Engineer: The target is Immunity protein 74 from Pseudomonadota, possibly just one domain of it.

Target sequence: MARRGVGVEVEITEGAIRVRSAGRVLTIANAPPPPDVEEDIDFYVLLDEIAHWDAPDDDQEIEVAELQKILEAIERQVEKHGLNIVFE

Starting minibinder: SRLMRELMSNEAQKAASEARLASLERQLAAVGNRDMAERRRLIAEVRKTTTQIKILEVYMGRIIARMIEEARRNQ

Predicted starting complex, target first:
């Protein structure tokens, strides 16, 4: 289903989440979760590793308000597919 | 300074989110298991608010690190 309006587009792949916003791309890698976690986690995301957009916009930092919107969009997409994501 | 203003802005947003989290947790306790739809909604809001706090903590840490680096260069 196509999203209404221009906003944050999220694509979930096996090992990464790709986000497109305003012509810029962000690729979020799936990190290994801590070994003592009991939950089934499909994506484990380290927030401190998310700082810059992908090339060619990698000289640009992601603003706090932008990251907030990006993570909300990711959560909606993950919930839609029945997946579990953790942000640390 | 610019960094100080940014830090203060992030700190204010974090404080507001912490207050909202406390309010949500009180609401969740009050509803208990009487209304499972409302309970699920409140849990989702708690999760979202917790993520917002984590984001702000990461950015505040980055701002503080930049302020320390700037202070070292100005010696």
């Amino acid at each position: 289903m196509a999203r209404r309006g221009v906003g944050v587009e999220v694509e979930i792949t096996e090992g990464a989440i790709r986000v497109r916003s305003a012509g810029r791309v962000l690729t979020i890698a799936n990190a290994p979760p801590p070994p003592d976690v009991e939950e089934d986690i499909d994506f484990y995301v380290l927030l401190d590793e998310i700082a810059h957009w992908d090339a060619p916009d990698d000289d640009q930092e992601i603003e706090v308000a932008e990251l907030q919107k990006i993570l909300e969009a990711i959560e909606r997409q993950v919930e839609k597919h029945g997946l579990n994501i953790v942000f640390e | 300074s610019r960094l100080m203003r940014e830090l203060m802005s992030n700190e204010a947003q974090k404080a507001a989110s912490e207050a909202r989290l406390a309010s949500l947790e009180r609401q969740l306790a009050a509803v208990g298991n009487r209304d499972m739809a409302e309970r699920r909604r409140l849990i989702a809001e708690v999760r979202k608010t917790t993520t917002q706090i984590k984001i702000l903590e990461v950015y505040m840490g980055r701002i503080i690190a930049r302020m320390i680096e700037e202070a070292r260069r100005n010696q």

Analyst: Every structure and binding outcome here is a computed prediction, not a measurement.

Engineer: Should the binder substitution Y59W be avoided?

Analyst: Yes, predicted binding drops sharply. On binder helix 2, Y59 hydrogen-bonds to the backbone of target I62 and packs against I62, E63, V64 and L67. Tryptophan keeps the other packing but loses I62 altogether, plausibly because it lacks tyrosine's hydroxyl. The starting design remains the template, the best so far, on which each step builds.

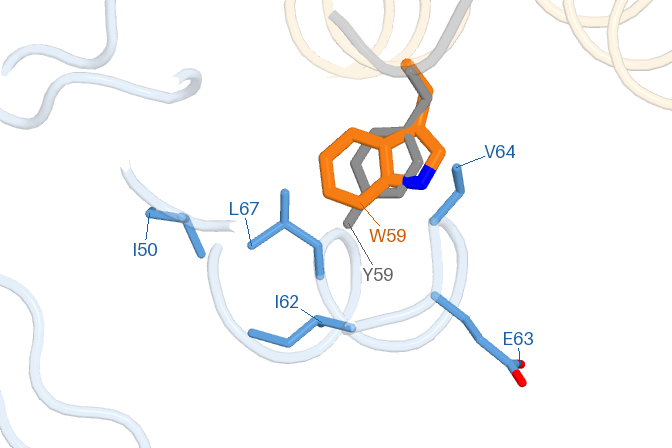
Y59W, with the old side chain gray, the new one orange, and target I62, E63, V64 and L67 blue. Each close-up shows one of several predicted models, with close polar atoms joined by dashes; the discussion ignores those that don't recur across predictions.

Engineer: Evaluate Y59I with R66Y: better binder, worse binder, or equivalent?

Analyst: A far worse binder, by prediction. The pair removes the Y59 ring and the charge behind R66's salt bridge to target E61. No reliable pose emerges, and neither substitution can be blamed alone.

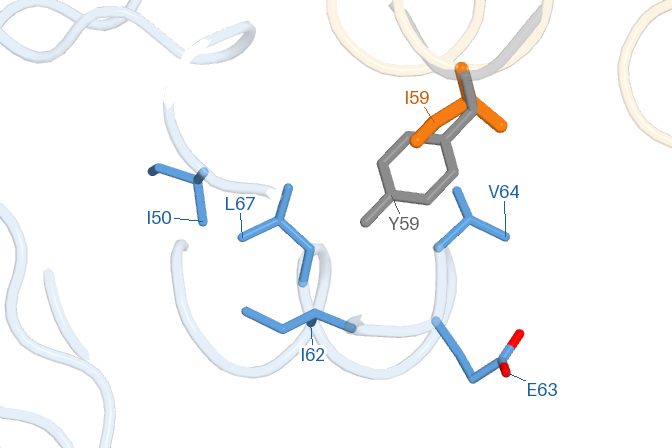
Y59I overlaid on the template's pose, near target I62, V64 and L67.

Engineer: Give me a call on R62K: keep, cut, or indifferent?

Analyst: Cut; modelled binding worsens greatly. Binder R62 forms a salt bridge with target D48, hydrogen-bonds to the D48 and I50 backbones, and rests against A51. Lysine retains only the I50 bond, and binder R47 loses its salt bridge to target E75. Charge alone apparently cannot replace arginine's branched array of hydrogen-bond donors.

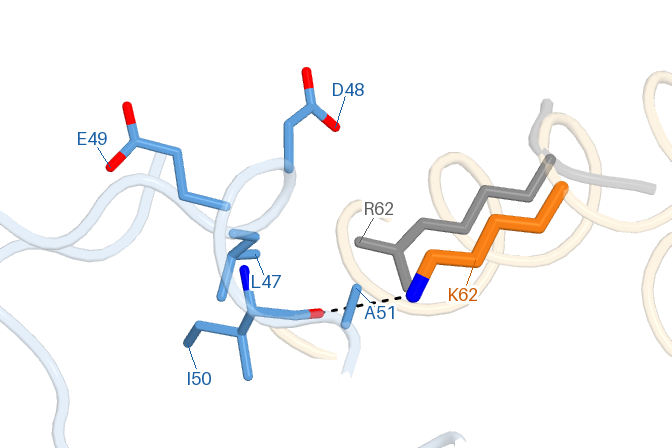
R62K beside target D48, I50 and A51.

Engineer: Should R62L be avoided?

Analyst: Yes, expected binding falls steeply. The binder cannot be placed with confidence, but leucine's hydrocarbon side chain could supply none of arginine's polar bonds to target D48 and I50.

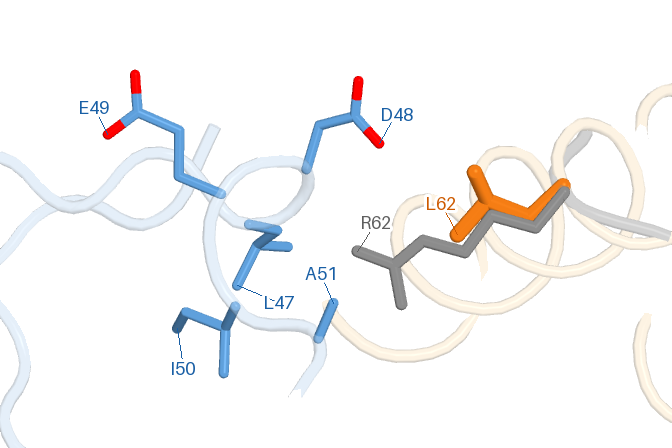
R62L overlaid on the template's pose, near target D48, I50 and A51.

Engineer: Is R47Y better, worse, or equivalent?

Analyst: Equivalent, as predicted binding goes, so R47 stays. Earlier in helix 2, this arginine lies against target E75, forms a salt bridge with it, and hydrogen-bonds to the I85 backbone. Tyrosine gives up the bridge but adds packing on target F87, while binder I55 loses touch with target L67.

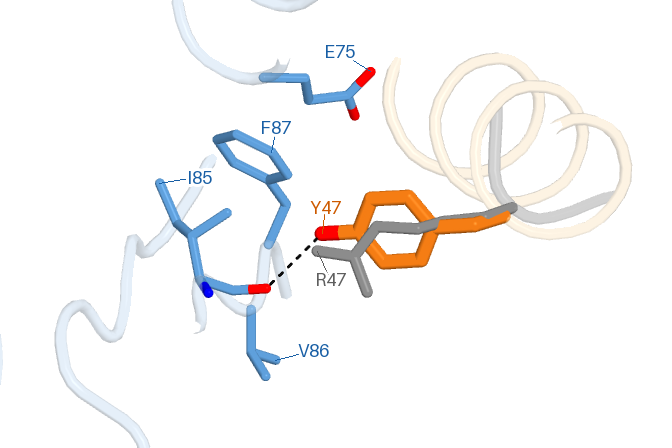
R47Y among target E75, I85 and F87.

Engineer: Your call on R47I: keep, cut, or indifferent?

Analyst: Indifferent; computed binding is about flat. Isoleucine only grazes target E75, losing both the salt bridge and the I85 bond. Binder T51 gains a hydrogen bond to E75, which may compensate, or the arginine may simply contribute little.

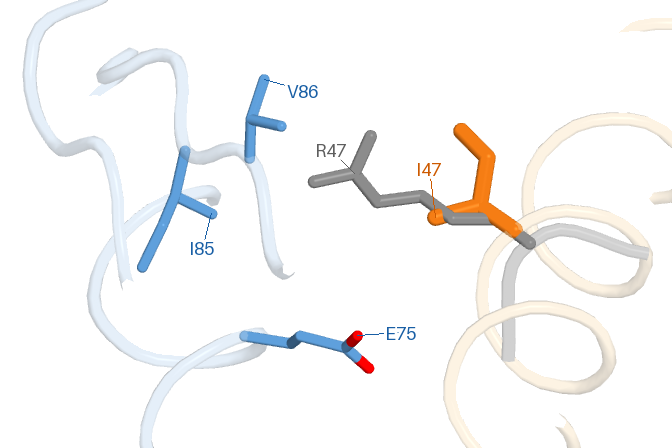
R47I near target E75 and I85.

Engineer: Should I55W with V58K be avoided?

Analyst: Yes, predicted binding drops heavily. In mid-helix 2, I55 sits against target L67, Q68 and L71, and binder V58 against target L47 and D48. Added bulk and charge may suit this largely nonpolar patch poorly, but the pose is uncertain and the two effects cannot be separated.

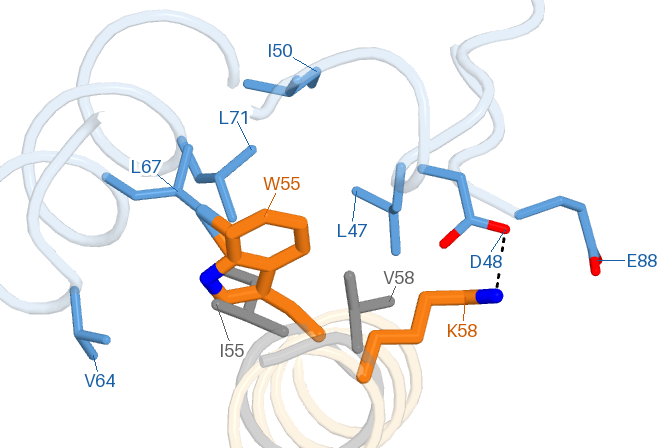
I55W and V58K with target L47, D48, L67 and L71.

Engineer: Evaluate Y59K: better, worse, or equivalent?

Analyst: Far worse in the model, with no dependable pose. A flexible, charged lysine is probably a poor replacement for a ring that covers target V64 and L67 while holding a hydroxyl toward the I62 backbone.

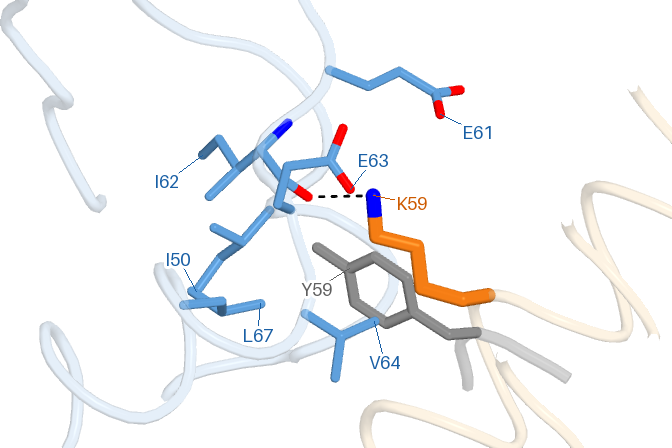
Y59K near target I62, E63, V64 and L67.

Engineer: Keep, cut, or indifferent on Q52D?

Analyst: Keep; predicted binding improves, and D52 enters the template. On helix 2, glutamine only brushes target Q68 and E72. The shorter aspartate settles against Q68, and binder L56 gains contact with target V64, suggesting a closer fit.

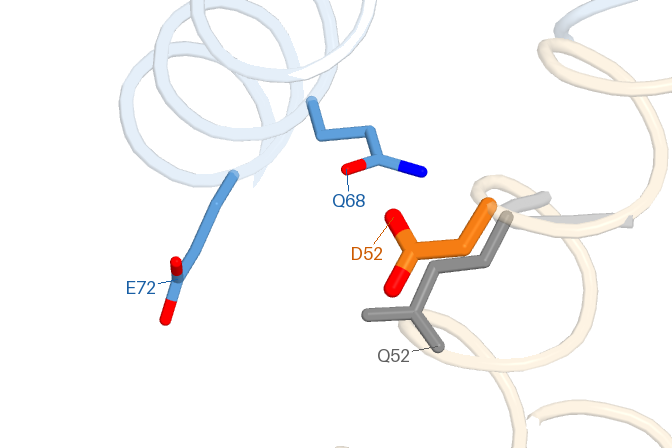
Q52D beside target Q68 and E72.

Engineer: Should K48H be avoided?

Analyst: No, it boosts modelled binding, so H48 joins D52 in the template. Both lysine and histidine lie against target E72, while neighbouring binder R47 gains packing on target E75 relative to the previous template. The compact ring may seat this stretch better, though the contacts explain little.

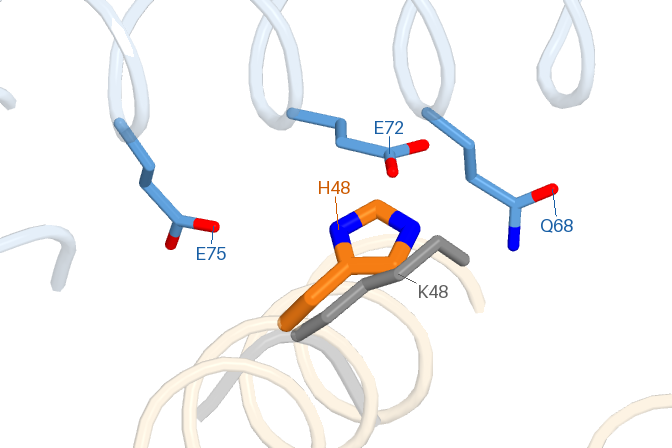
K48H with target Q68, E72 and E75.

Engineer: Evaluate N10L with I55V: better, worse, or equivalent?

Analyst: A better binder by prediction, and both carry forward. On binder helix 1, residue 10 only skims target V64 before and after. The smaller V55 still meets target L67 and Q68 but leaves L71, and binder L56 comes off V64. These losses don't explain the gain, and neither substitution can take sole credit.

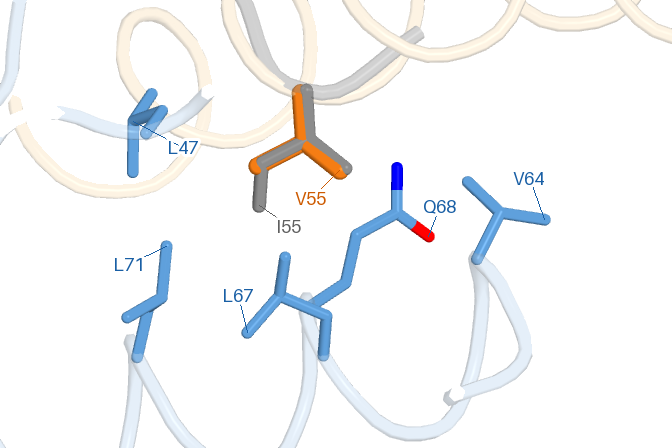
I55V among target L67, Q68 and L71.

Engineer: Give me a call on D52S.

Analyst: Indifferent; expected binding is essentially unchanged, so D52 stays. Serine reproduces aspartate's packing and backbone hydrogen bond with target Q68. A short polar side chain therefore seems to matter more here than negative charge.

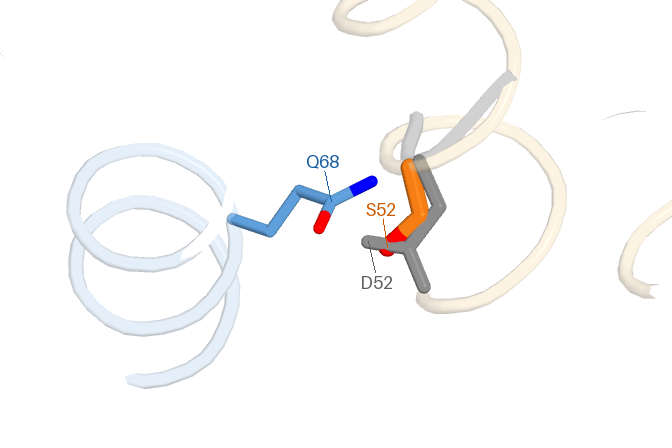
D52S next to target Q68.

Engineer: Should V55F be avoided?

Analyst: Yes, computed binding falls sharply. Phenylalanine trades valine's contacts with target L67 and Q68 for L47, L71, E75 and F87. Binder K54 gains a salt bridge to target E88, but binder R47 and H48 lose their hold on target E75 and E72, respectively. The large ring probably shifts how helix 2 sits.

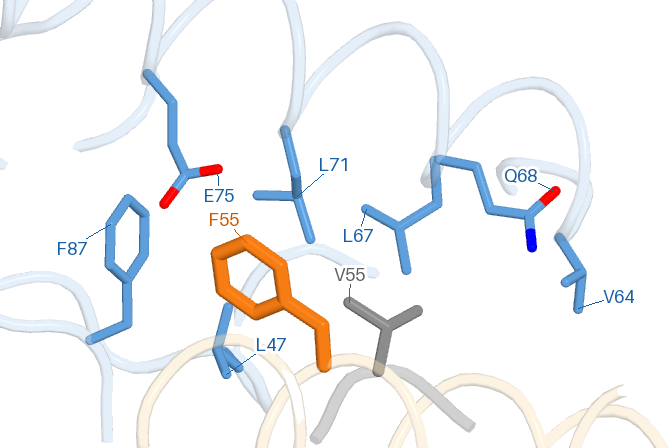
V55F among target L47, L67, L71 and F87.

Engineer: Does D52L make a better, worse, or equivalent binder?

Analyst: A worse one, the model predicts. Leucine still touches target Q68, but the backbone hydrogen bond goes, and binder R47 lets go of target E75 and I85. New contacts from binder K54 to target E88 and from binder V55 to target L47 apparently don't compensate. This again fits a preference for short and polar at 52.

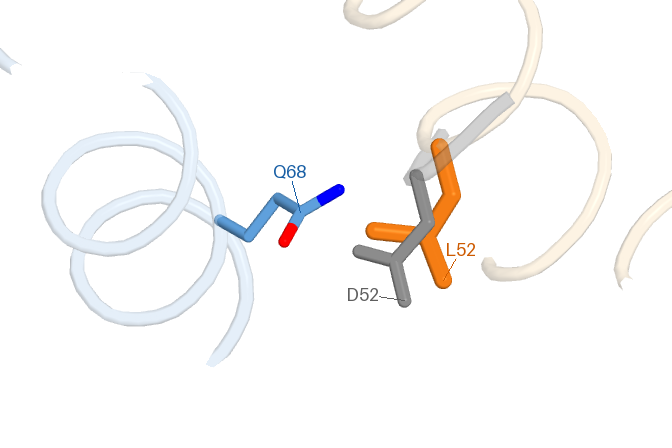
D52L next to target Q68.

Engineer: Y59E with R62E: keep, cut, or indifferent?

Analyst: Cut; predicted binding is far weaker, and no trustworthy pose remains. The pair removes both the aromatic ring and arginine's hydrogen-bond donors. It also brings negative charge toward target D48 and E63, where repulsion is likely.

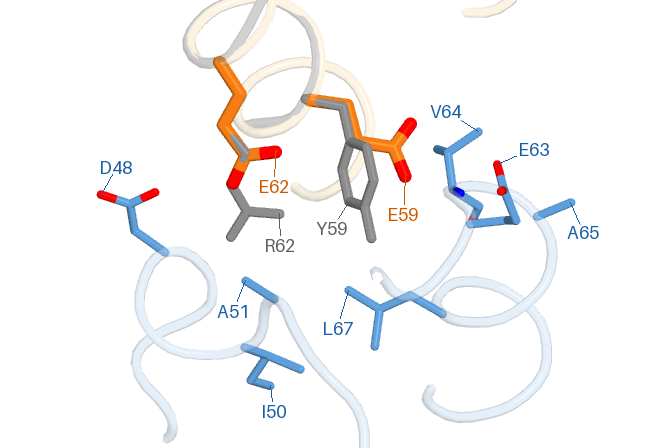
Y59E and R62E overlaid on the template's pose, near target D48, I50, E63 and V64.

Engineer: Should V58R with Y59V be avoided?

Analyst: Yes, modelled binding drops greatly. R58 keeps contact with target L47 and forms a salt bridge to D48, but binder V59 reaches only target V64. Binder R62 also loses its bonds to the target's D48 and I50 backbones and its packing on A51. Either substitution could be responsible.

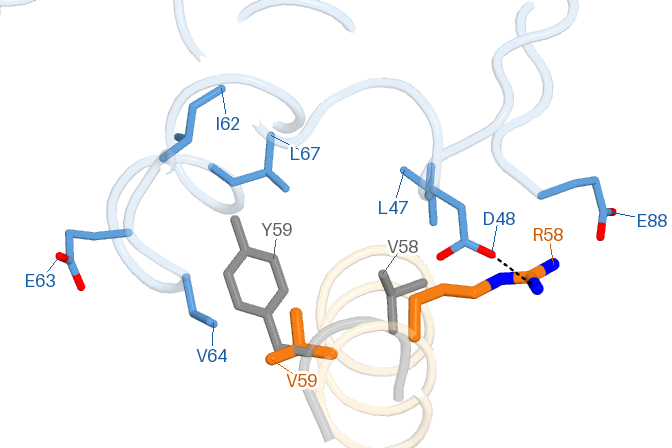
V58R and Y59V with target L47, D48, I62 and V64.

Engineer: Evaluate V58Y: better, worse, or equivalent?

Analyst: Far worse in predicted binding. Tyrosine keeps valine's packing, reaches target A51 and hydrogen-bonds to D48. However, binder R62 loses its bond to the D48 backbone, and binder Y59 and R47 lose their E63 packing and E75 salt bridge on the target. New salt bridges form from R47 to target E79 and from R62 to target E61, yet the extra bulk seems to disturb more than it adds.

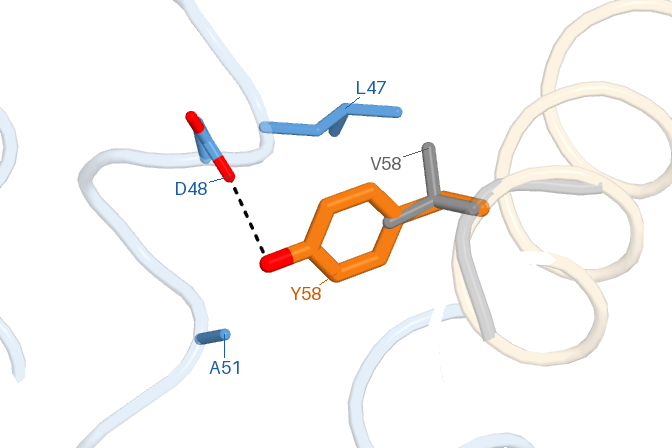
V58Y beside target L47, D48 and A51.

Engineer: What is the call on R47M?

Analyst: Indifferent; computed binding holds about level, and the template keeps R47. Methionine lies against target E75 without the salt bridge or the I85 backbone bond, again suggesting that both are dispensable.

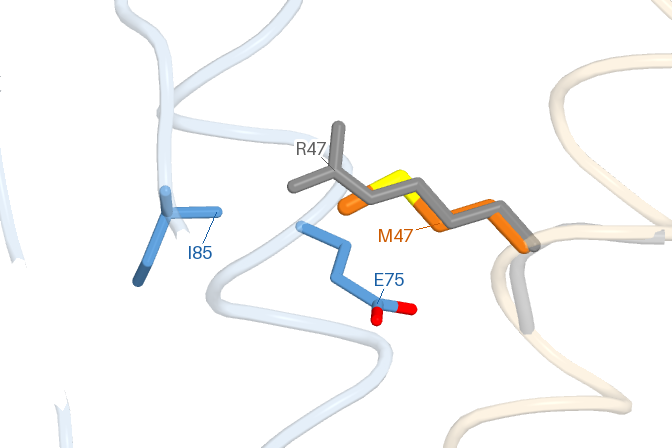
R47M near target E75 and I85.

Engineer: Which design ranks best overall?

Analyst: The template carrying N10L, K48H, Q52D and I55V. It is predicted to bind far better than the start, with a confidently modelled interface.

Its sequence: SRLMRELMSLEAQKAASEARLASLERQLAAVGNRDMAERRRLIAEVRHTTTDIKVLEVYMGRIIARMIEEARRNQ

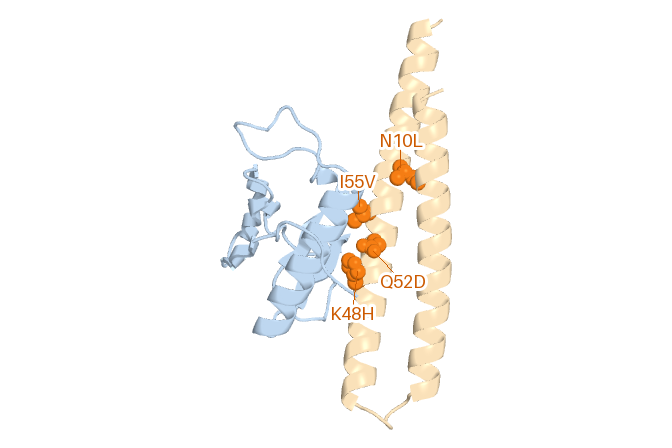
The final complex, with the target pale blue, the binder pale orange, and side chains that differ from the start as orange spheres.

Engineer: What does this target want from a binder?

Analyst: The predictions favor an interface carried by binder helix 2, with tyrosine at 59 and arginine at 62. Y59 covers target V64 and L67 and bonds to the I62 backbone, while binder R62 engages target D48 and I50. Every tested replacement of either fares far worse, even tryptophan for tyrosine or lysine for arginine.

They also favor compact nonpolar residues at binder 55 and 58, a short polar one at 52 facing target Q68, and histidine over lysine at 48 facing target E72. Leucine at 10 and valine at 55 are supported only as a pair. Binder 47 is tolerant, accepting tyrosine, isoleucine or methionine. Binder T51, K54 and R66 also make contacts, but no step isolates their worth.

The predictions argue against bulky aromatics at binder 55 or 58, leucine at 52, and paired acidic residues at 59 and 62. They also caution against counting a new contact as a gain when it displaces those of its neighbours.